# Side-chain replacements in a minibinder for an IraD/Gp25-like protein

## The target and its site

The target was an IraD/Gp25-like domain-containing protein, possibly represented by a single domain. Its site combined a helical surface with neighbouring strands and loops, and an 82-residue minibinder lay across it, mainly through binder helix 1. All structures and binding outcomes described here came from computation, and none was measured.

Target sequence: MTGLNDTDIRLTDAWELTRAADGDAPLCSGLDCLYQNIILEALTQPGDLFYDAAFGWGLYDFIQSEDGDLVRLEIAQRARLGLQRREVIVPESIEVEVSFSDDVFRLWCSFQFTDEESPRELNVVVSAVDVEVITV

Starting binder sequence: HRKYSKKQLAIILYLGIRYMAKKLGKKPEKVFKEIEENLDLESILSQDVESISLYEYSEDGIEWIAIKFKLESGEEYVFSIR

Backbone model:
């Protein structure tokens, strides 16, 4: 047995936790659960979790920020640091780019899990009102 | 303090359940079912939630985790699991 939490609730498609309790919600396993956890961290503000106040990239800090080189650098550093601290990610595989178009910041991340040959991609949009993930 | 969207509450609750499950050696879906059987989550989450908190403690060698929902109204809902 590989562990007590080999499967997990898949949240990212619907953001509806109550359906998971009915047994109809999809599950994730293995690296897909780790990928989901990274997505959730990208969407979390530090301090929201009382038991882990440091968890989160804090991207809601940039809601309504004007475009600028410093803001783009700060967004990119939040993502890079969040990915670098994970032992399951190959550090040299981490790529982060930030652009601004259509009045939103667009954060692109690429990273490779140690147990996977192909990199995963994560796209985050920071608008004036929300932080959203676009999964590919 | 800031008001959470429904998406943010789902994330906070999910991560809290996952933490509880890991600490207790249970599957997340089982912990979620226990909470839902003891708290009316649909009613609670439909309201303005101020915070979702976890409290860990050990009594007589038994590890417990309590989850507390605090509403902007001041009402609190608590469930402890082991």
């Amino acid at each position: 047995m590989t562990g007590l939490n080999d499967t997990d609730i898949r949240l990212t498609d619907a953001w509806e936790l109550t359906r998971a309790a009915d047994g109809d919600a999809p599950l994730c396993s293995g690296l897909d659960c780790l990928y989901q956890n990274i997505i959730l961290e990208a969407l979390t503000q530090p301090g929201d979790l009382f038991y882990d106040a440091a968890f989160g990239w804090g991207l809601y800090d940039f809601i309504q920020s004007e475009d600028g080189d410093l803001v783009r650098l700060e967004i990119a550093q939040r993502a890079r640091l969040g990915l670098q601290r994970r032992e399951v990610i190959v550090p040299e595989s981490i790529e982060v780019e930030v652009s601004f178009s259509d009045d939103v910041f667009r954060l692109w991340c690429s990273f490779q899990f140690t147990d996977e040959e192909s990199p995963r991609e994560l796209n985050v949009v920071v608008s004036a009102v929300d932080v959203e993930v676009i999964t590919v | 303090h800031r008001k959470y969207s429904k998406k943010q509450l789902a994330i906070i609750l999910y991560l809290g359940i996952r933490y509880m499950a890991k600490k207790l050696g249970k599957k997340p879906e089982k912990v979620f079912k226990e909470i839902e059987e003891n708290l009316d989550l649909e009613s609670i989450l439909s309201q303005d939630v101020e915070s979702i908190s976890l409290y860990e403690y050990s009594e007589d060698g038994i590890e417990w985790i309590a989850i507390k929902f605090k509403l902007e109204s001041g009402e609190e809902y608590v469930f402890s699991i082991r």

The site offered hydrophobic side chains, including target Ile9, Trp15, Leu17, Leu40 and Leu49, alongside target Asp8, Asp48 and Asp130. Every replacement was made in the binder, and each step was built on and compared with the best design so far.

## Binder helix 1

Step 1 combined Gly16Ala and Ala21Ser, and the predicted effect was, in a word, neutral. Ala16 kept the backbone hydrogen bond to target Tyr51, which needs no side chain, and position 21 had no stable target contact in either form. Binder Ile12 lost its packing against target Leu49. The starting design was retained.

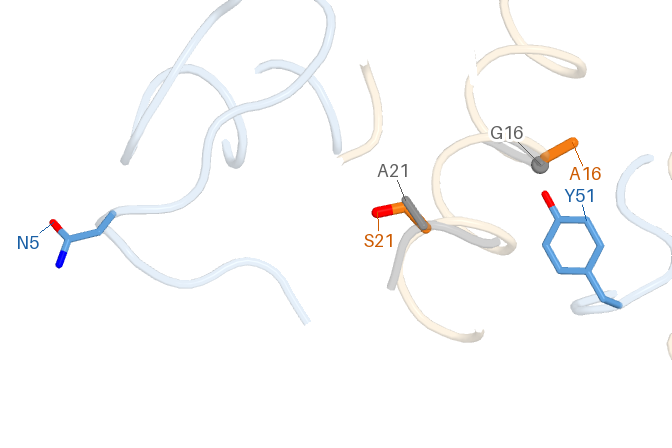
Gly16Ala and Ala21Ser with target Asn5 and Tyr51, showing old side chains in gray, new ones in orange and target residues in blue. The close-ups each come from a single predicted structure, whose polar contacts are dashed; only those that persist from model to model count as bonds in the text.

Step 2 tested Lys7Arg with Tyr14Lys; the computed verdict was strongly beneficial. Tyr14 had hydrogen-bonded to target Asp8 and Gln36. Lys14 instead formed a salt bridge with Asp8 and still packed against target Ile9, Leu11 and Leu17, as suits a hydrocarbon stem with a charged tip. Arg7 added packing on target Leu43 and a hydrogen bond to target Tyr60, while binder Arg18 gained a salt bridge with target Asp6. Both replacements were carried forward, their separate contributions unresolved.

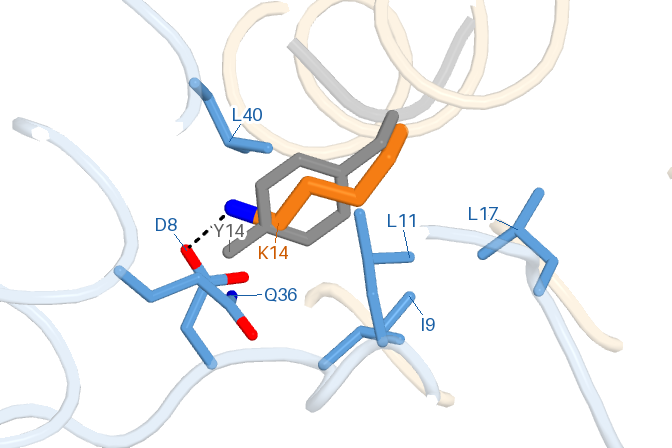
Tyr14Lys with target Asp8, Ile9, Leu11, Leu17, Gln36 and Leu40.

In step 3, the variant carrying Arg7Lys and Ala10Asn behaved as an improved binder in the model. Ala10 had only grazed the target, whereas Asn10 packed on target Glu16 and hydrogen-bonded to the backbone of target Leu17, a plausible source of the gain. The restored Lys7 gave up arginine's extra contacts but kept target Trp15, Asp130 and the Val131 backbone. This became the best design so far, differing from the start only by Asn10 and Lys14.

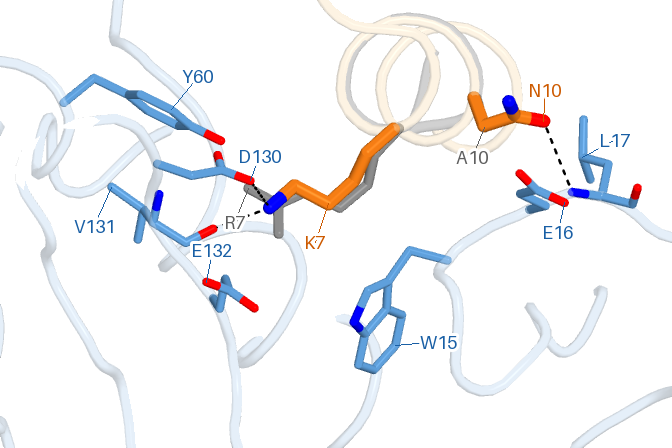
Arg7Lys and Ala10Asn with target Trp15, Glu16, Leu17, Tyr60, Asp130, Val131 and Glu132.

## The margins of the interface

Arg18Asn with Pro28Ala, in step 4, appeared highly detrimental to predicted binding. The variant could not be placed reliably on the target. Arg18 in helix 1 had paired with target Asp6 and packed on target Asp8, and Pro28 in helix 2 had rested on target Asp8 and Ile9. Removing a charge and a ring may have loosened the same patch twice over. The pair was discarded.

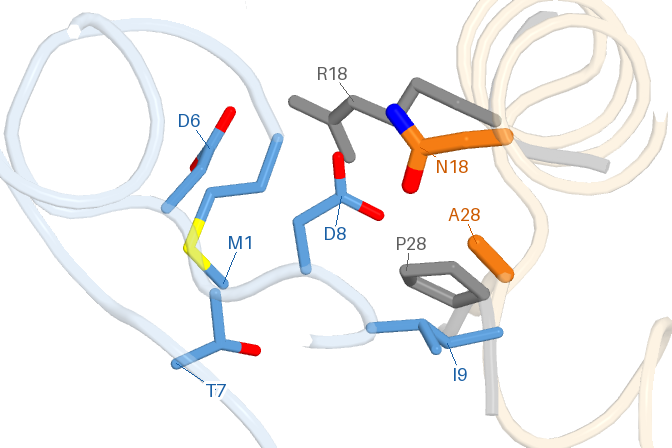
Arg18Asn and Pro28Ala, laid onto the earlier pose, with target Met1, Asp6, Thr7, Asp8 and Ile9.

Step 5 introduced Leu54Tyr in strand 1, and its modelled effect could be summed up as neutral. Leucine had packed on target Phe50 and Tyr51, whereas tyrosine reached only Tyr51. New contacts from binder Phe32 and Glu36 to target Ala20 and Ala21 brought no net benefit. Leu54 stayed.

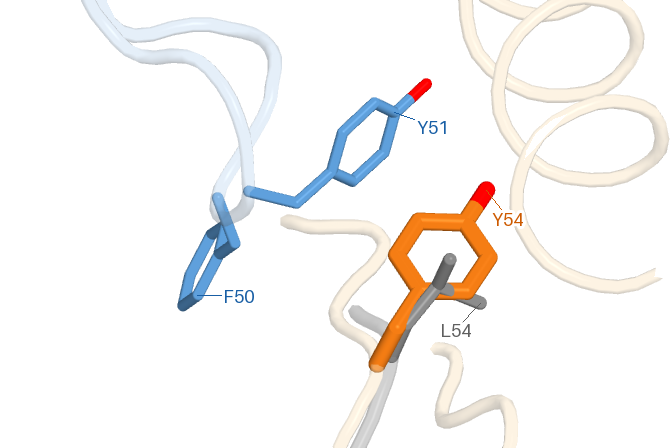
Leu54Tyr with target Phe50 and Tyr51.

Step 6 assessed Ile17Val with Lys22Phe, both in helix 1; the predicted verdict was severely detrimental. Ile17 had brushed target Ile9 and Leu17, and valine brushed only Ile9. Lys22 had been marginally in touch with target Thr2, and phenylalanine found no lasting partner. Such small contact changes did not explain the loss, and neither replacement was kept.

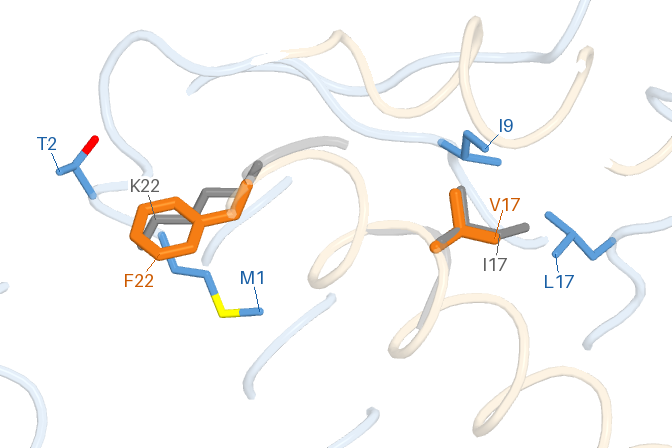
Ile17Val and Lys22Phe with target Met1, Thr2, Ile9 and Leu17.

The step 7 variant, Tyr4Phe with Glu29Asp, behaved computationally as a compromised binder. Phe4, in the N-terminal loop, still packed on target Asp48 but lacked the hydroxyl that had hydrogen-bonded to it. Asp29 in helix 2 kept the packing on target Leu27 but lay near the like charge of target Asp24. Binder Asn10 also lost its hydrogen bond to the target backbone. Any of these could have contributed, and the variant was dropped.

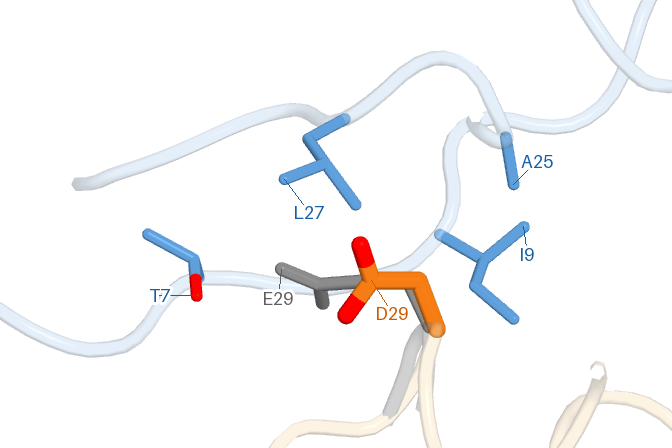
Glu29Asp with target Thr7, Ile9, Ala25 and Leu27.

## The core and its anchors

In step 8, Leu15Arg with Glu42Thr appeared very damaging to computed binding. No dependable pose was obtained. Leu15 in helix 1 had sat among target Leu40, Leu49 and Phe55, while Glu42 in helix 3 had no persistent target contact. Burying a charge in that nonpolar pocket was the likelier cause, although it was not tested alone. Both replacements were rejected.

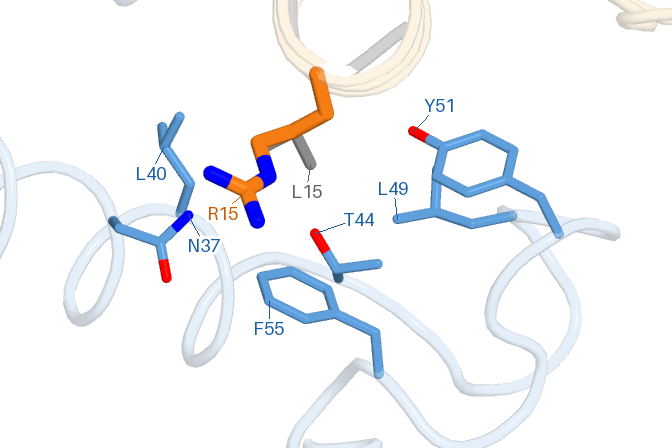
Leu15Arg, laid onto the earlier pose, with target Asn37, Leu40, Thr44, Leu49, Tyr51 and Phe55.

Step 9 paired Lys14Arg with Leu15Phe, and in a word the prediction was neutral. Arg14 preserved the salt bridge with target Asp8, gained a hydrogen bond to target Asn37 and lost packing on target Ile9. Phe15 met the same target residues as leucine. Each replacement conserved the chemistry of its position, which probably explained the tie. Neither was adopted.

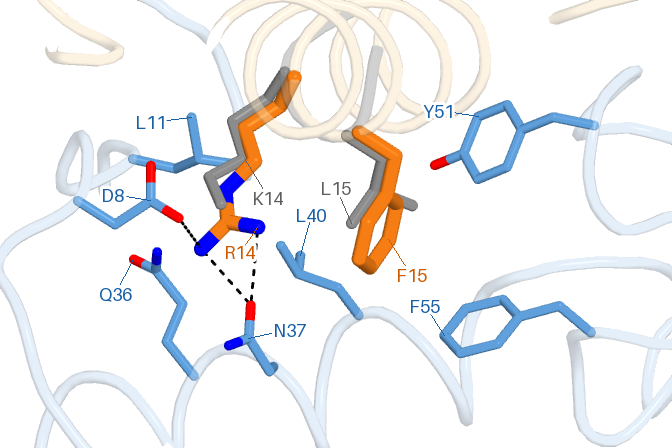
Lys14Arg and Leu15Phe with target Asp8, Leu11, Gln36, Asn37, Leu40, Tyr51 and Phe55.

Step 10 evaluated Lys7Arg with Ile12Glu; the modelled verdict was detrimental. Arg7 regained target Leu43 and Tyr60 and added a salt bridge with target Glu132. Glu12 packed on target Asp48 and Leu49 as isoleucine had, but put a negative charge beside Asp48. Binder Tyr4 lost its hold on that aspartate, and binder Gln8 left target Tyr60. Repulsion may have outweighed arginine's added contacts, and the pair was set aside.

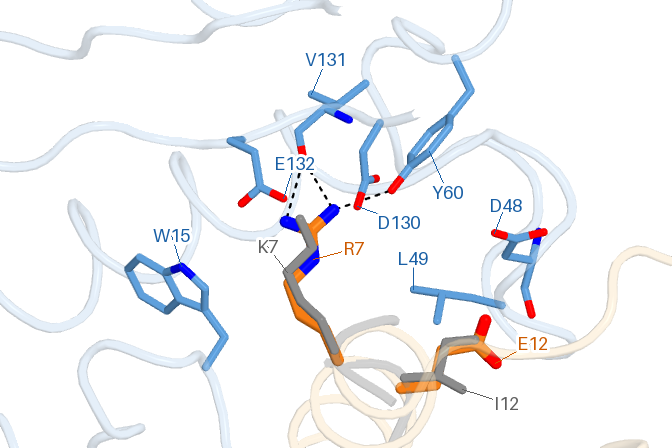
Lys7Arg and Ile12Glu with target Trp15, Asp48, Leu49, Tyr60, Asp130, Val131 and Glu132.

In step 11, variant Leu15Phe was predicted to behave much like the best design so far. The ring retained the packing on target Leu40, Leu49 and Phe55, and the backbone still hydrogen-bonded to target Tyr51. The pocket thus seemed to accept either hydrophobic residue, and comparison with step 9 suggested that Lys14Arg had made little difference. Leu15 remained.

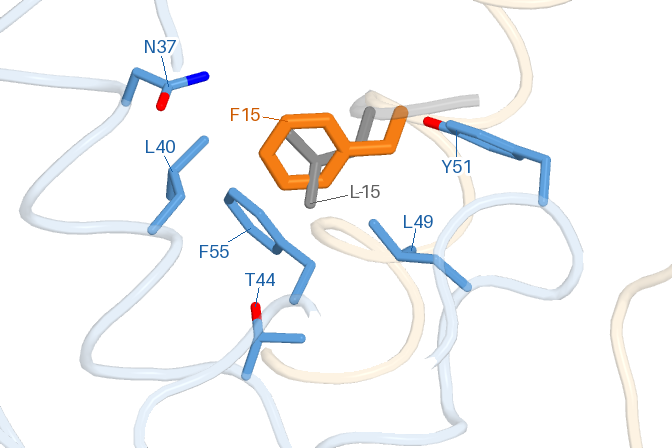
Leu15Phe with target Asn37, Leu40, Thr44, Leu49, Tyr51 and Phe55.

Arg2Tyr with Pro28Leu, in step 12, appeared sharply detrimental to predicted binding. The model gave no trustworthy complex. Arg2, in the N-terminal loop, had no regular target contact by this stage, whereas Pro28 lay against target Asp8 and Ile9. Both variants lacking this proline had lost their pose, hinting that its ring or backbone constraint mattered, though each carried a second replacement. The pair was not kept.

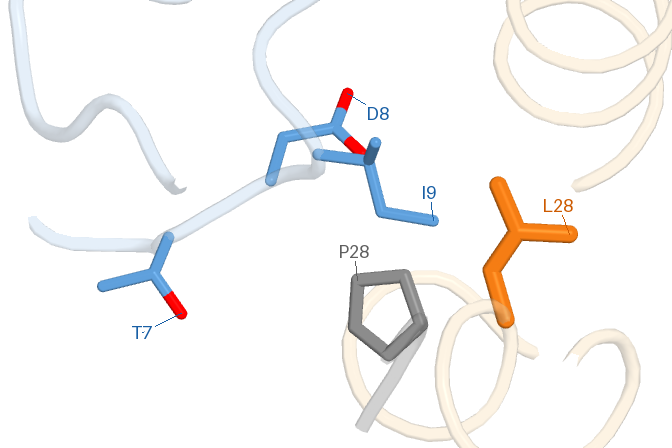
Pro28Leu, laid onto the earlier pose, with target Thr7, Asp8 and Ile9.

Step 13 combined Lys7Gln and Phe32Met, with a predicted result best summarized as much worse. Uncharged Gln7 still packed on target Trp15 but lost the salt bridge with target Asp130 and the hydrogen bond to the target Val131 backbone. Met32 in helix 2 kept target Ile9 and Leu17 but not Ala25. The lost charge was a plausible, unisolated cause, and Lys7 and Phe32 stayed.

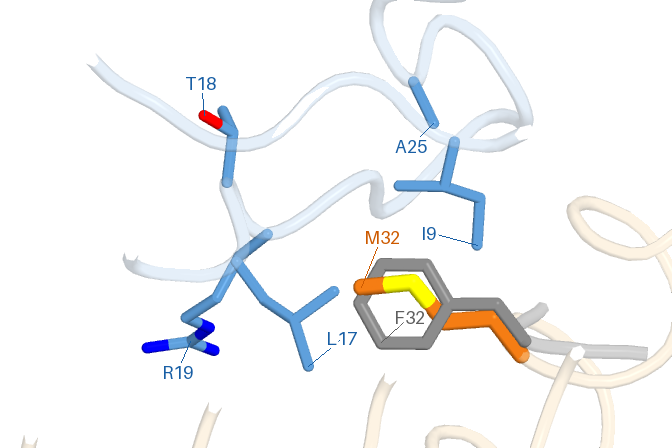
Phe32Met with target Ile9, Leu17, Thr18, Arg19 and Ala25.

## Around target Tyr51 and Tyr60

Step 14 examined Gly16Asn alone; the computed verdict was beneficial. Glycine had made a backbone hydrogen bond to target Tyr51, whereas asparagine only skimmed target Leu49 and Tyr51. The contacts did not account for the gain. Removing a flexible glycine can steady a helix, but that alone seemed insufficient, since the Ala16 variant of step 1 had not improved. Asn16 joined the best design so far.

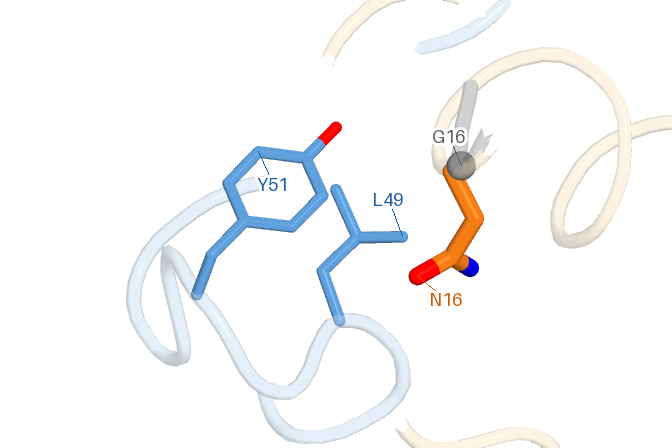
Gly16Asn with target Leu49 and Tyr51.

In step 15, the Gln8Asn and Leu54Ala variant behaved in the model as a badly compromised binder. Asn8 in helix 1 kept the packing on target Tyr60 and added a hydrogen bond to it. Ala54 no longer reached target Tyr51, and binder Pro28 lost target Asp8. Since tyrosine had been tolerated at position 54, a loss of bulk there was a reasonable suspect. Neither replacement was retained.

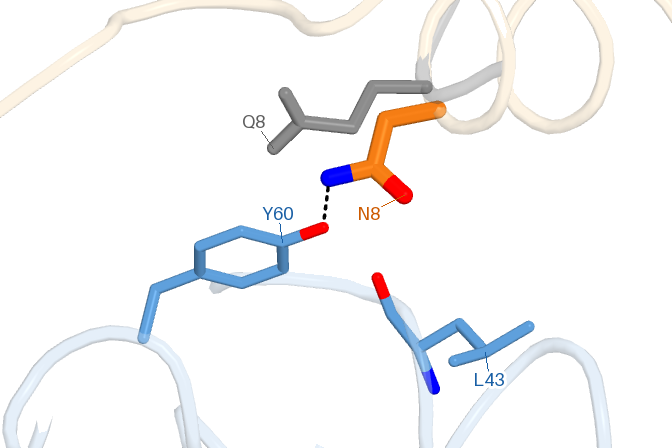
Gln8Asn with target Leu43 and Tyr60.

Asn16Phe with Phe32Met, in step 16, appeared detrimental to computed binding. Phe16 packed more fully than asparagine on target Leu49 and Tyr51, and Met32 kept target Ile9 and Leu17. Binder Arg2 regained target Gln45 and Asp48, while binder Pro28 lost target Asp8. These contacts offered no clear explanation. Met32 had now featured in two poorer variants, though never alone, and the pair was dropped.

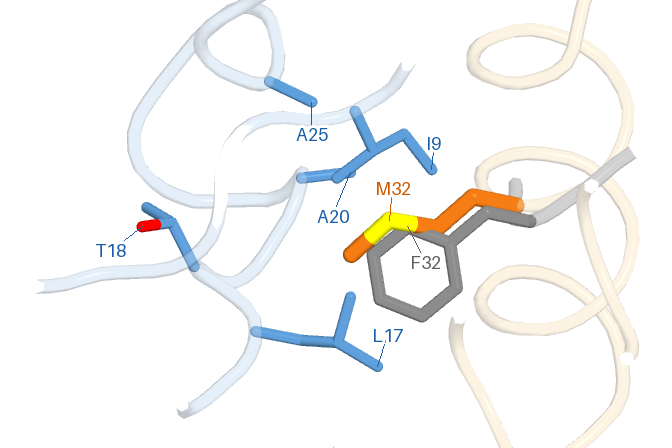
Phe32Met with target Ile9, Leu17, Thr18, Ala20 and Ala25.

Step 17 joined Gln8Met with Arg18Lys, and the prediction was, in short, far worse. The binder shifted on the target. Met8 left target Tyr60 and only grazed target Cys33, while Lys18 gave up target Asp6 and Asp8 for a faint contact with target Leu43. Binder Ile11 also lost target Trp15. Keeping a positive charge at position 18 had not sufficed to hold the pose in this pair, which was discarded.

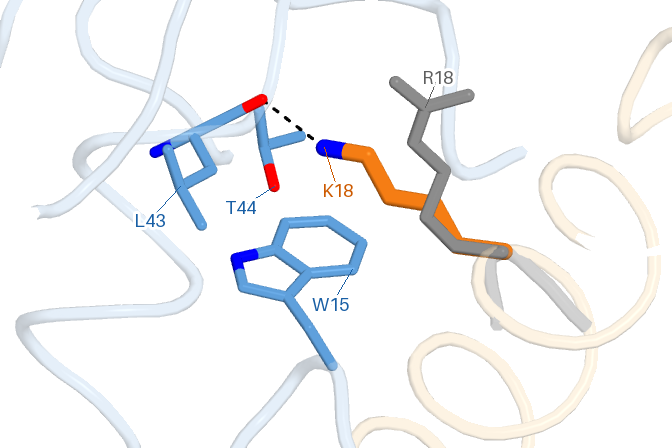
Arg18Lys, with the old binder laid onto the new pose, and target Trp15, Leu43 and Thr44.

## The final interface

The best design overall was that of step 14, carrying Ala10Asn, Tyr14Lys and Gly16Asn. It was predicted to bind far better than the start, with a confidently modelled interface.

Final binder sequence: HRKYSKKQLNIILKLNIRYMAKKLGKKPEKVFKEIEENLDLESILSQDVESISLYEYSEDGIEWIAIKFKLESGEEYVFSIR

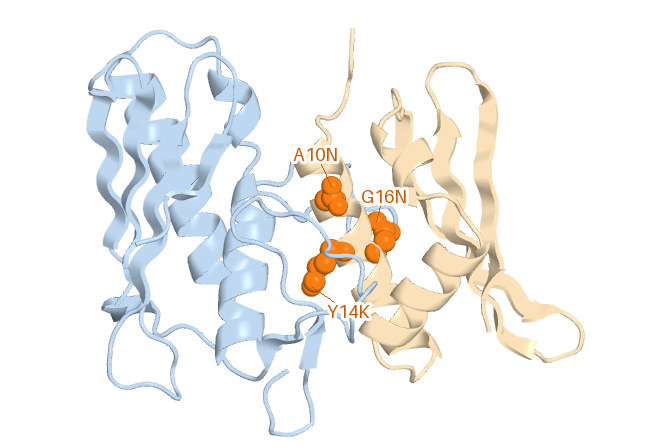
The final complex, with the target in pale blue, the binder in pale orange and side chains that differ from the start as orange spheres.

The predictions favored a hydrophobic face on binder helix 1, with Ile11 against target Trp15, Leu40 and Leu43, and leucine or phenylalanine at position 15 among target Leu40, Leu49 and Phe55. Around it they favored positive side chains facing target aspartates: Lys7 at Asp130, lysine or arginine at position 14 at Asp8, and Arg18 at Asp6. Asparagine suited binder position 10, where it reached the target Leu17 backbone, and position 16, for less evident reasons. The supporting binder residues were Tyr4 at target Asp48, Gln8 at target Tyr60, Pro28 and Phe32 over target Ile9, and a bulky residue at position 54 on target Tyr51.

On the evidence of paired replacements, the predictions argued against a charge at binder position 15, acids near target Asp48 or Asp24, an uncharged position 7, a small position 54, and the loss of Arg18, Pro28 or Phe32. The Val17 and Phe22 combination was also disfavored. Additional contacts alone did not reliably improve predicted binding.